Client: The target is a DUF2452 domain-containing protein from the FCB group of bacteria, possibly a single domain of it.
Its sequence: MKKKPDNVADKPSILPYGTNVGAPAIKPNDVGVWRSEKIIKTNQYFEAKFNEIKEDYKKLIENYEWNKLVYASDFKFEPEKGKIYFLYQKKDETLFLSLIEPDMWDKIFVGAFKLDSENKWIKLEKVE
My starting nanobody: EVQLVESGGGLVQAGGSLRLSCVASGILFFSLFMAWYRQPPGNERDWVATIPDDSKQYADSVKGRFTVSRDNAKNTLYLQMNSLEPEDTATYYCWDFNPKIWGQGTLVTVSS

Predicted starting complex, target first:
Amino acid sequence: MKKKPDNVADKPSILPYGTNVGAPAIKPNDVGVWRSEKIIKTNQYFEAKFNEIKEDYKKLIENYEWNKLVYASDFKFEPEKGKIYFLYQKKDETLFLSLIEPDMWDKIFVGAFKLDSENKWIKLEKVE
Amino acid sequence: EVQLVESGGGLVQAGGSLRLSCVASGILFFSLFMAWYRQPPGNERDWVATIPDDSKQYADSVKGRFTVSRDNAKNTLYLQMNSLEPEDTATYYCWDFNPKIWGQGTLVTVSS
Repeated sequence: MKKKPDNVADKPSILPYGTNVGAPAIKPNDVGVWRSEKIIKTNQYFEAKFNEIKEDYKKLIENYEWNKLVYASDFKFEPEKGKIYFLYQKKDETLFLSLIEPDMWDKIFVGAFKLDSENKWIKLEKVE
Repeated sequence: EVQLVESGGGLVQAGGSLRLSCVASGILFFSLFMAWYRQPPGNERDWVATIPDDSKQYADSVKGRFTVSRDNAKNTLYLQMNSLEPEDTATYYCWDFNPKIWGQGTLVTVSS
């Protein structure tokens, strides 16, 4: 599998002005300025769209990694869809899933998860 | 191949501070869930702190003195250790829960 670079934008967010080398025979200043301004605005637009996609990709990877961890954790029951389960860490680096809420015992709490209709584990965010 | 490299250990006087770093290299995908462990001389490895996303968990013996944090842009896990005590003397390891790897460790010695 090909490694994806983490960056399209490390340096390309700054485009050189005047990329029209060879200066055409008719070069109105207004045409050159207009083109440079549009290139800048166009780059700004695509940079913003790229950042949106980058954030979505990060969320997808986070969800995927949590699913790997939950499915690899120790549990001896079949989880029910829509029910909340709590992931805990043992001091020996292993993880286990339980119905017991974190304030009912002193286990190392990792996070709360709910199994959705597509069998994906959804990490529930902390509520104040 | 993924590798974790700890640094920042050393000799420090009681009451002092150190900051440990754990740099992940060779990671092709995001690593969410990491922890710090320590192994005192002649003893078993003990859990110190875990950072599973937005939530931080600490062993009781270090709570209030140690702070774990993460810099996602640098792929680095930190452990800020304040008010160090001789009992904190240990080799400190970082652990990545996926792909389940240990760093090589960094020695912290706290003299009285």
What is the binding site like?

Consultant: It combines a helical stretch, including the target's E62, E65, W66 and L69, with strands and loops carrying Q89, E93, L95, I108 and V110. Numbering is sequential along each chain, with no antibody scheme. Every structure and binding outcome here is computed by a model, and none is measured.

Client: Each round changes the nanobody and is compared with the working design, the best so far. In CDR1, F33 packs against the target's W66, L69, L95 and V110. What's the binding outcome of F33->Q?

Consultant: A predicted reduction. The variant finds no convincing pose, probably because a polar amide suits this hydrophobic patch poorly.

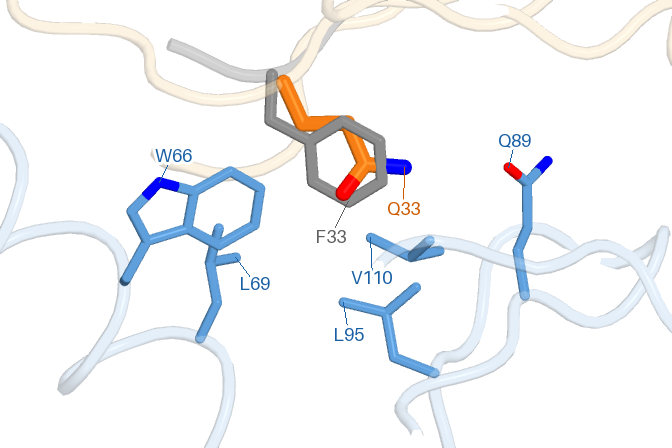
F33->Q laid onto the earlier pose by target W66, L69, L95 and V110, with the old side chain gray, the new orange and target residues blue. In every panel, a dashed line is a polar contact in that particular model; only those that persist from model to model count as bonds in the text.

Client: D53 in CDR2 just grazes the target's K123. Does D53->Y damage the interface?

Consultant: Yes, predicted binding suffers, and the placement becomes unreliable. So faint a contact explains little, though the ring may be too bulky here.

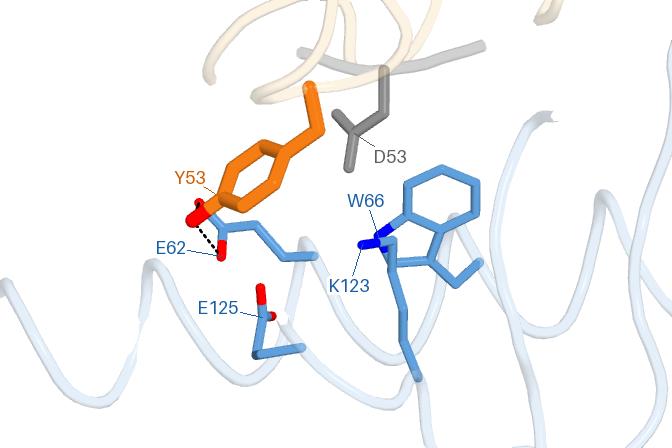
D53->Y near target E62, W66, K123 and E125.

Client: Its neighbor P52 rests on the target's V110. Does P52->T make a better or a worse binder?

Consultant: A better one, as modelled, so it joins the working design. T52 packs on the target's W66 instead; losing proline's rigid ring may let the loop settle differently.

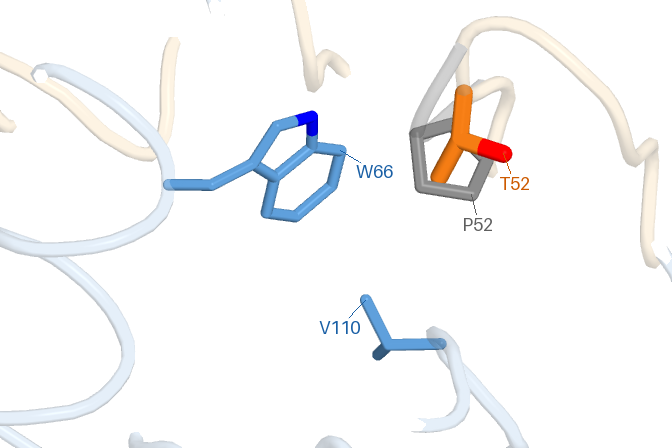
P52->T with target W66 and V110.

Client: F30 in CDR1 now lies against the target's K58 and E62. True or false: F30->D favors binding.

Consultant: False; predicted binding is essentially unaffected, and F30 stays. D30 forms a salt bridge with K58, which may offset the lost packing.

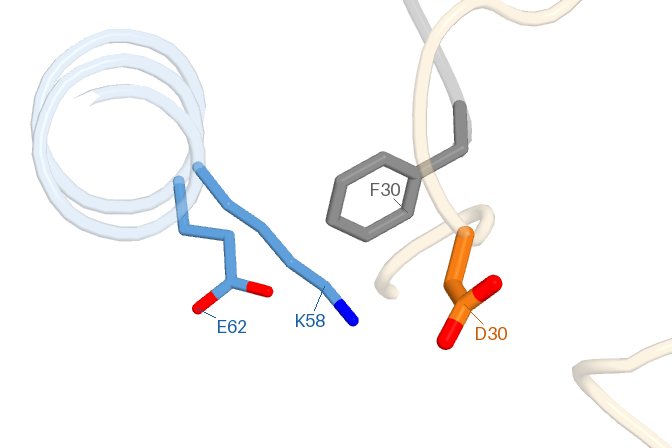
F30->D with target K58 and E62.

Client: W95 in CDR3 packs on the target's E93. Would W95->Q hurt how the nanobody sticks?

Consultant: Yes, it's predicted to hurt, and no dependable pose emerges. The broad indole probably covers E93 in a way glutamine cannot.

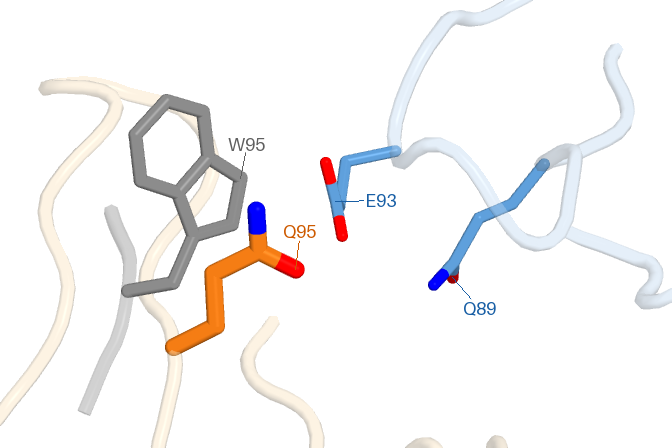
W95->Q with target Q89 and E93.

Client: F29 in CDR1 has no lasting contact with the target. Could F29->Y weaken the interaction?

Consultant: Unlikely; it's expected to stay similar, so it isn't adopted. Y29 makes no lasting contact either. Nearby, the nanobody's F30 trades target K58 for E65, and its L32 reaches target L69.

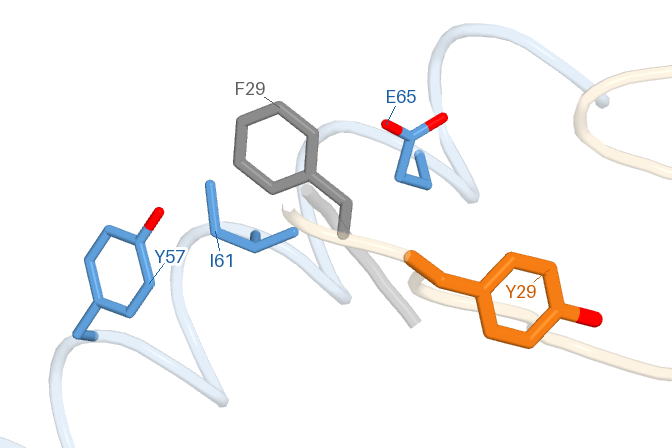
F29->Y near target Y57, I61 and E65.

Client: F97 in CDR3 sits against the target's Q89, E93 and L95. What comes of F97->Y?

Consultant: A reduction in predicted binding. Y97 keeps E93 and L95 but loses Q89, the pose shifts, and the nanobody's Q57 leaves the target's F109. The added hydroxyl seems hard to accommodate.

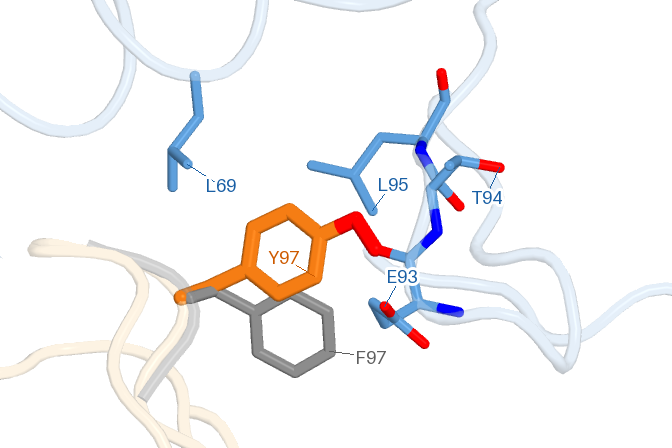
F97->Y near target L69, E93 and L95, with the old binder laid onto the new pose.

Client: T50 in CDR2 hydrogen-bonds to the target's Q89. Can you tell me whether T50->P damages the interface?

Consultant: Yes, severely, the model predicts, with no credible pose left. Proline lacks the hydroxyl for that bond and may also distort the backbone.

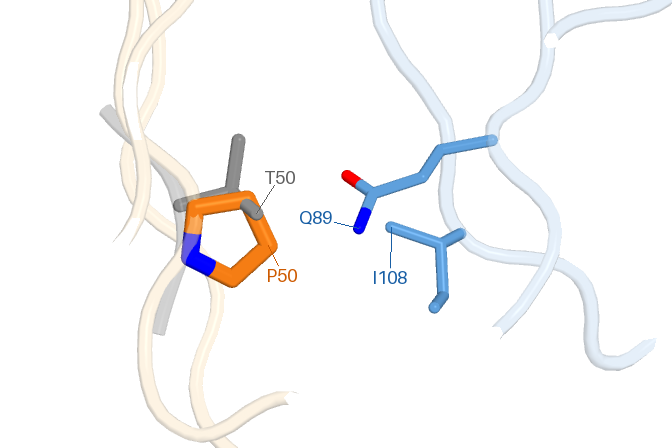
T50->P laid onto the earlier pose by target Q89 and I108.

Client: And T50->H, replacing that same partner of Q89: better or worse?

Consultant: Far worse in the prediction, again without a trustworthy pose. Histidine can hydrogen-bond, so the position probably needs threonine's small size and geometry as well as polarity.

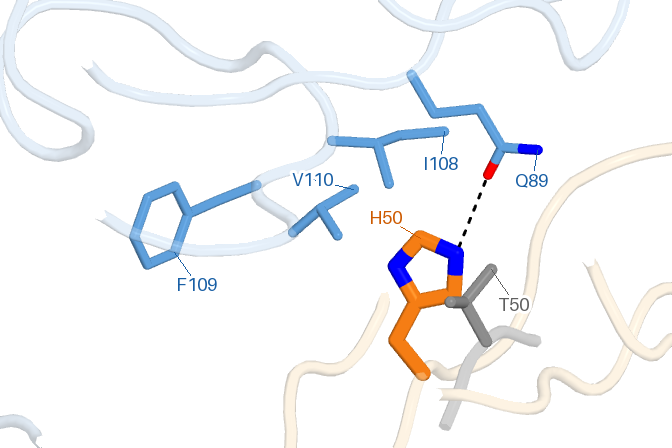
T50->H with target Q89, I108, F109 and V110.

Client: P99 in CDR3 makes no persistent target contact. True or false: P99->R favors binding.

Consultant: True, by the prediction, and we keep it. The contacts don't explain the gain: R99 finds no regular partner, while the nanobody's Q57 and N98 lose target F109 and L69, respectively. A positive charge may suit the acidic surroundings.

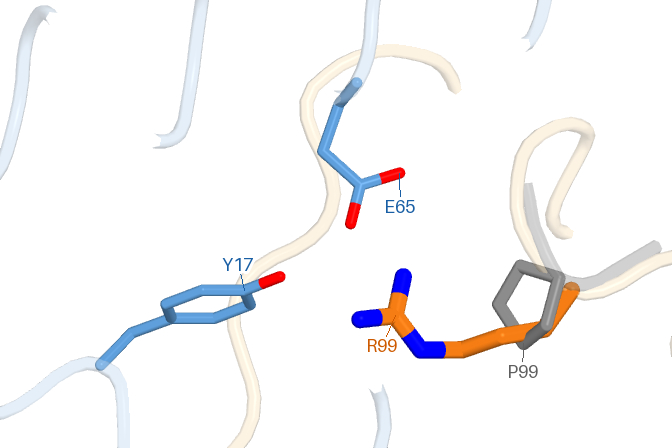
P99->R near target Y17 and E65.

Client: Take F29->Y, L32->P, F33->L and, in CDR2, Q57->N together. F29 has no stable contact; L32 touches the target's E62, E65 and W66, F33 its hydrophobic patch, and Q57 its I108. Would these hurt?

Consultant: No, they're predicted to help, and all are carried forward. Y29 packs on the target's Y57 and K58, P32 keeps E65 and W66, and L33 preserves the hydrophobic contacts. N57 holds I108 and hydrogen-bonds to the backbone of F109.

Elsewhere, the nanobody's W47 gains target Q89, and its N98 packs on target E65 and bonds to that residue's backbone. No single substitution can take the credit, and F29->Y alone made little difference earlier.

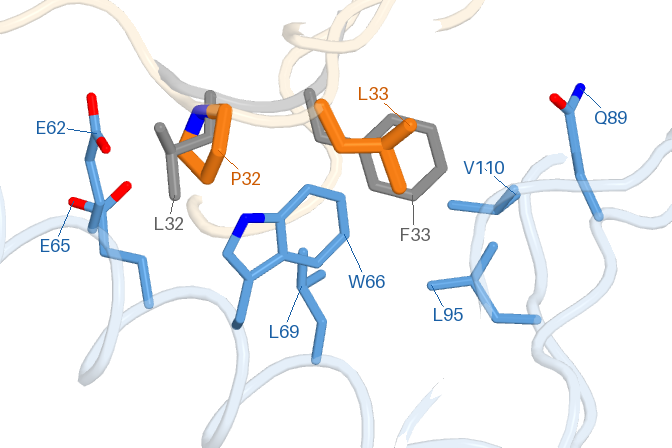
F33->L and L32->P with target E65, W66, L69, L95 and V110.

Client: Now Y29->M, L33->R, D53->I and F97->W. Y29 touches the target's Y57 and K58, L33 its hydrophobic patch, and F97 its Q89, E93 and L95; D53 sits near the like-charged E62. Could this set weaken the interaction?

Consultant: Yes, it's predicted to weaken it greatly, leaving no reliable pose. Burying arginine in the hydrophobic patch is a plausible cause, as is crowding at 97, but the effects can't be separated.

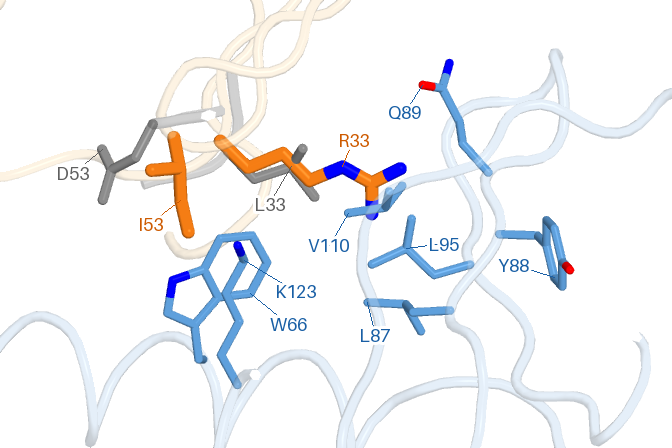
L33->R and D53->I laid onto the earlier pose by target W66, L95, V110 and K123.

Client: N98 in CDR3 packs on the target's E65 and L69 and hydrogen-bonds to the E65 backbone. What's the outcome of N98->V?

Consultant: A predicted improvement, which enters the working design. V98 gives up the bond but packs on both residues, and the nanobody's Y29 gains target I61. A nonpolar side chain probably suits L69 better.

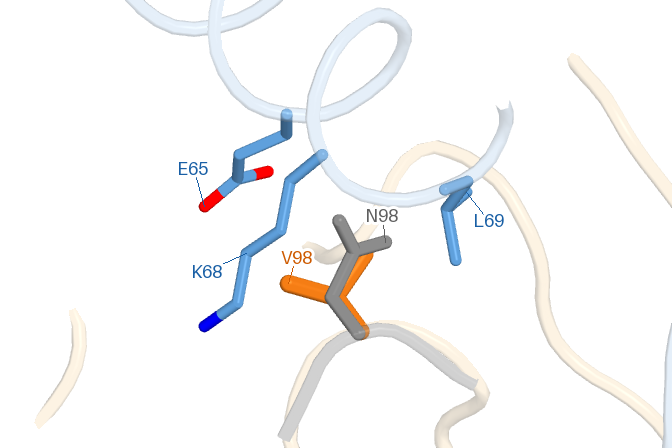
N98->V with target E65, K68 and L69.

Client: F97 still rests on the target's Q89, E93 and L95. Does F97->E damage the interface?

Consultant: Yes, computed binding suffers badly. E97 touches the target's L69 and L95, putting a charge against hydrophobic residues and near acidic E93, both probably costly. The nanobody's Y37 also loses its bond to the E93 backbone, and its W47 comes off Q89.

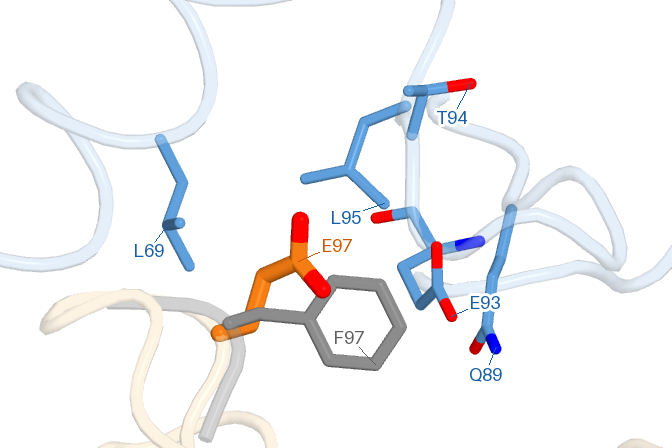
F97->E with target L69, Q89, E93 and L95.

Client: R99 by now forms a salt bridge with the target's E65. Does R99->H give a better or a worse binder?

Consultant: Neither; it's modelled as comparable, and R99 stays. H99 only brushes E65, suggesting that the bridge contributes little.

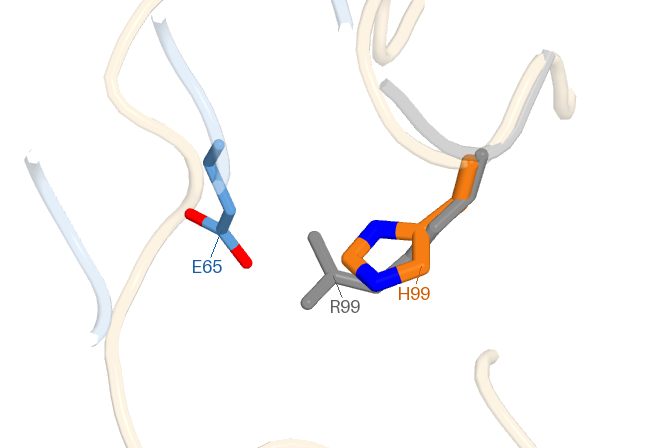
R99->H with target E65.

Client: Consider L28->I in CDR1 with F30->L, T50->I and R99->K. L28 packs on the target's Y57, F30 skims its E65, T50 bonds to and packs on its Q89, and R99 pairs with E65. True or false: these favor binding.

Consultant: False; they're predicted to disfavor it. I28 scarcely reaches Y57, L30 has no lasting contact, and K99 keeps the salt bridge. I50 packs on Q89 without a hydrogen bond, although the nanobody's W47 gains one there. Losing threonine's bond would fit the earlier results at 50, but this round doesn't isolate it.

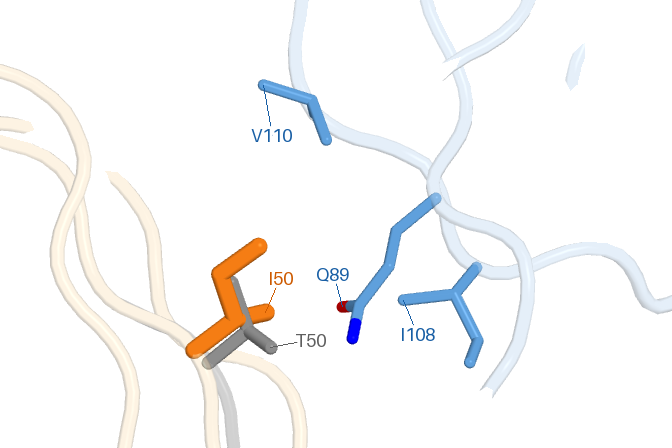
T50->I with target Q89, I108 and V110.

Client: Which design comes out best overall?

Consultant: The one carrying F29->Y, L32->P, F33->L, P52->T, Q57->N, N98->V and P99->R. It is predicted to bind far better than the start, with a confidently modelled interface.
Its sequence: EVQLVESGGGLVQAGGSLRLSCVASGILYFSPLMAWYRQPPGNERDWVATITDDSKNYADSVKGRFTVSRDNAKNTLYLQMNSLEPEDTATYYCWDFVRKIWGQGTLVTVSS

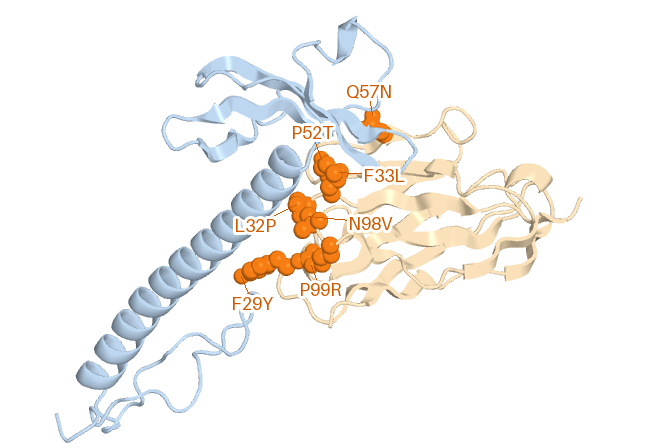
The final complex, with the target pale blue, the binder pale orange and side chains that differ from the start as orange spheres.

Client: So what does this target want from a binder?

Consultant: The predictions favor hydrophobic cover for its W66, L69, L95 and V110: leucine or phenylalanine at nanobody position 33, flanked by threonine at 52 and valine at 98. Around the target's Q89 and E93, they favor a small hydrogen-bonding threonine at 50, tryptophan at 95 and phenylalanine at 97, supported by framework Y37, W47 and W102. At the edges, the nanobody's Y29 lies on the helix and its N57 bonds to the target's backbone, while positions 30 and 99 tolerate some variety.

They argue against polar or charged side chains at 33 and 97, glutamine at 95, a bulky ring at 53, and proline or histidine at 50.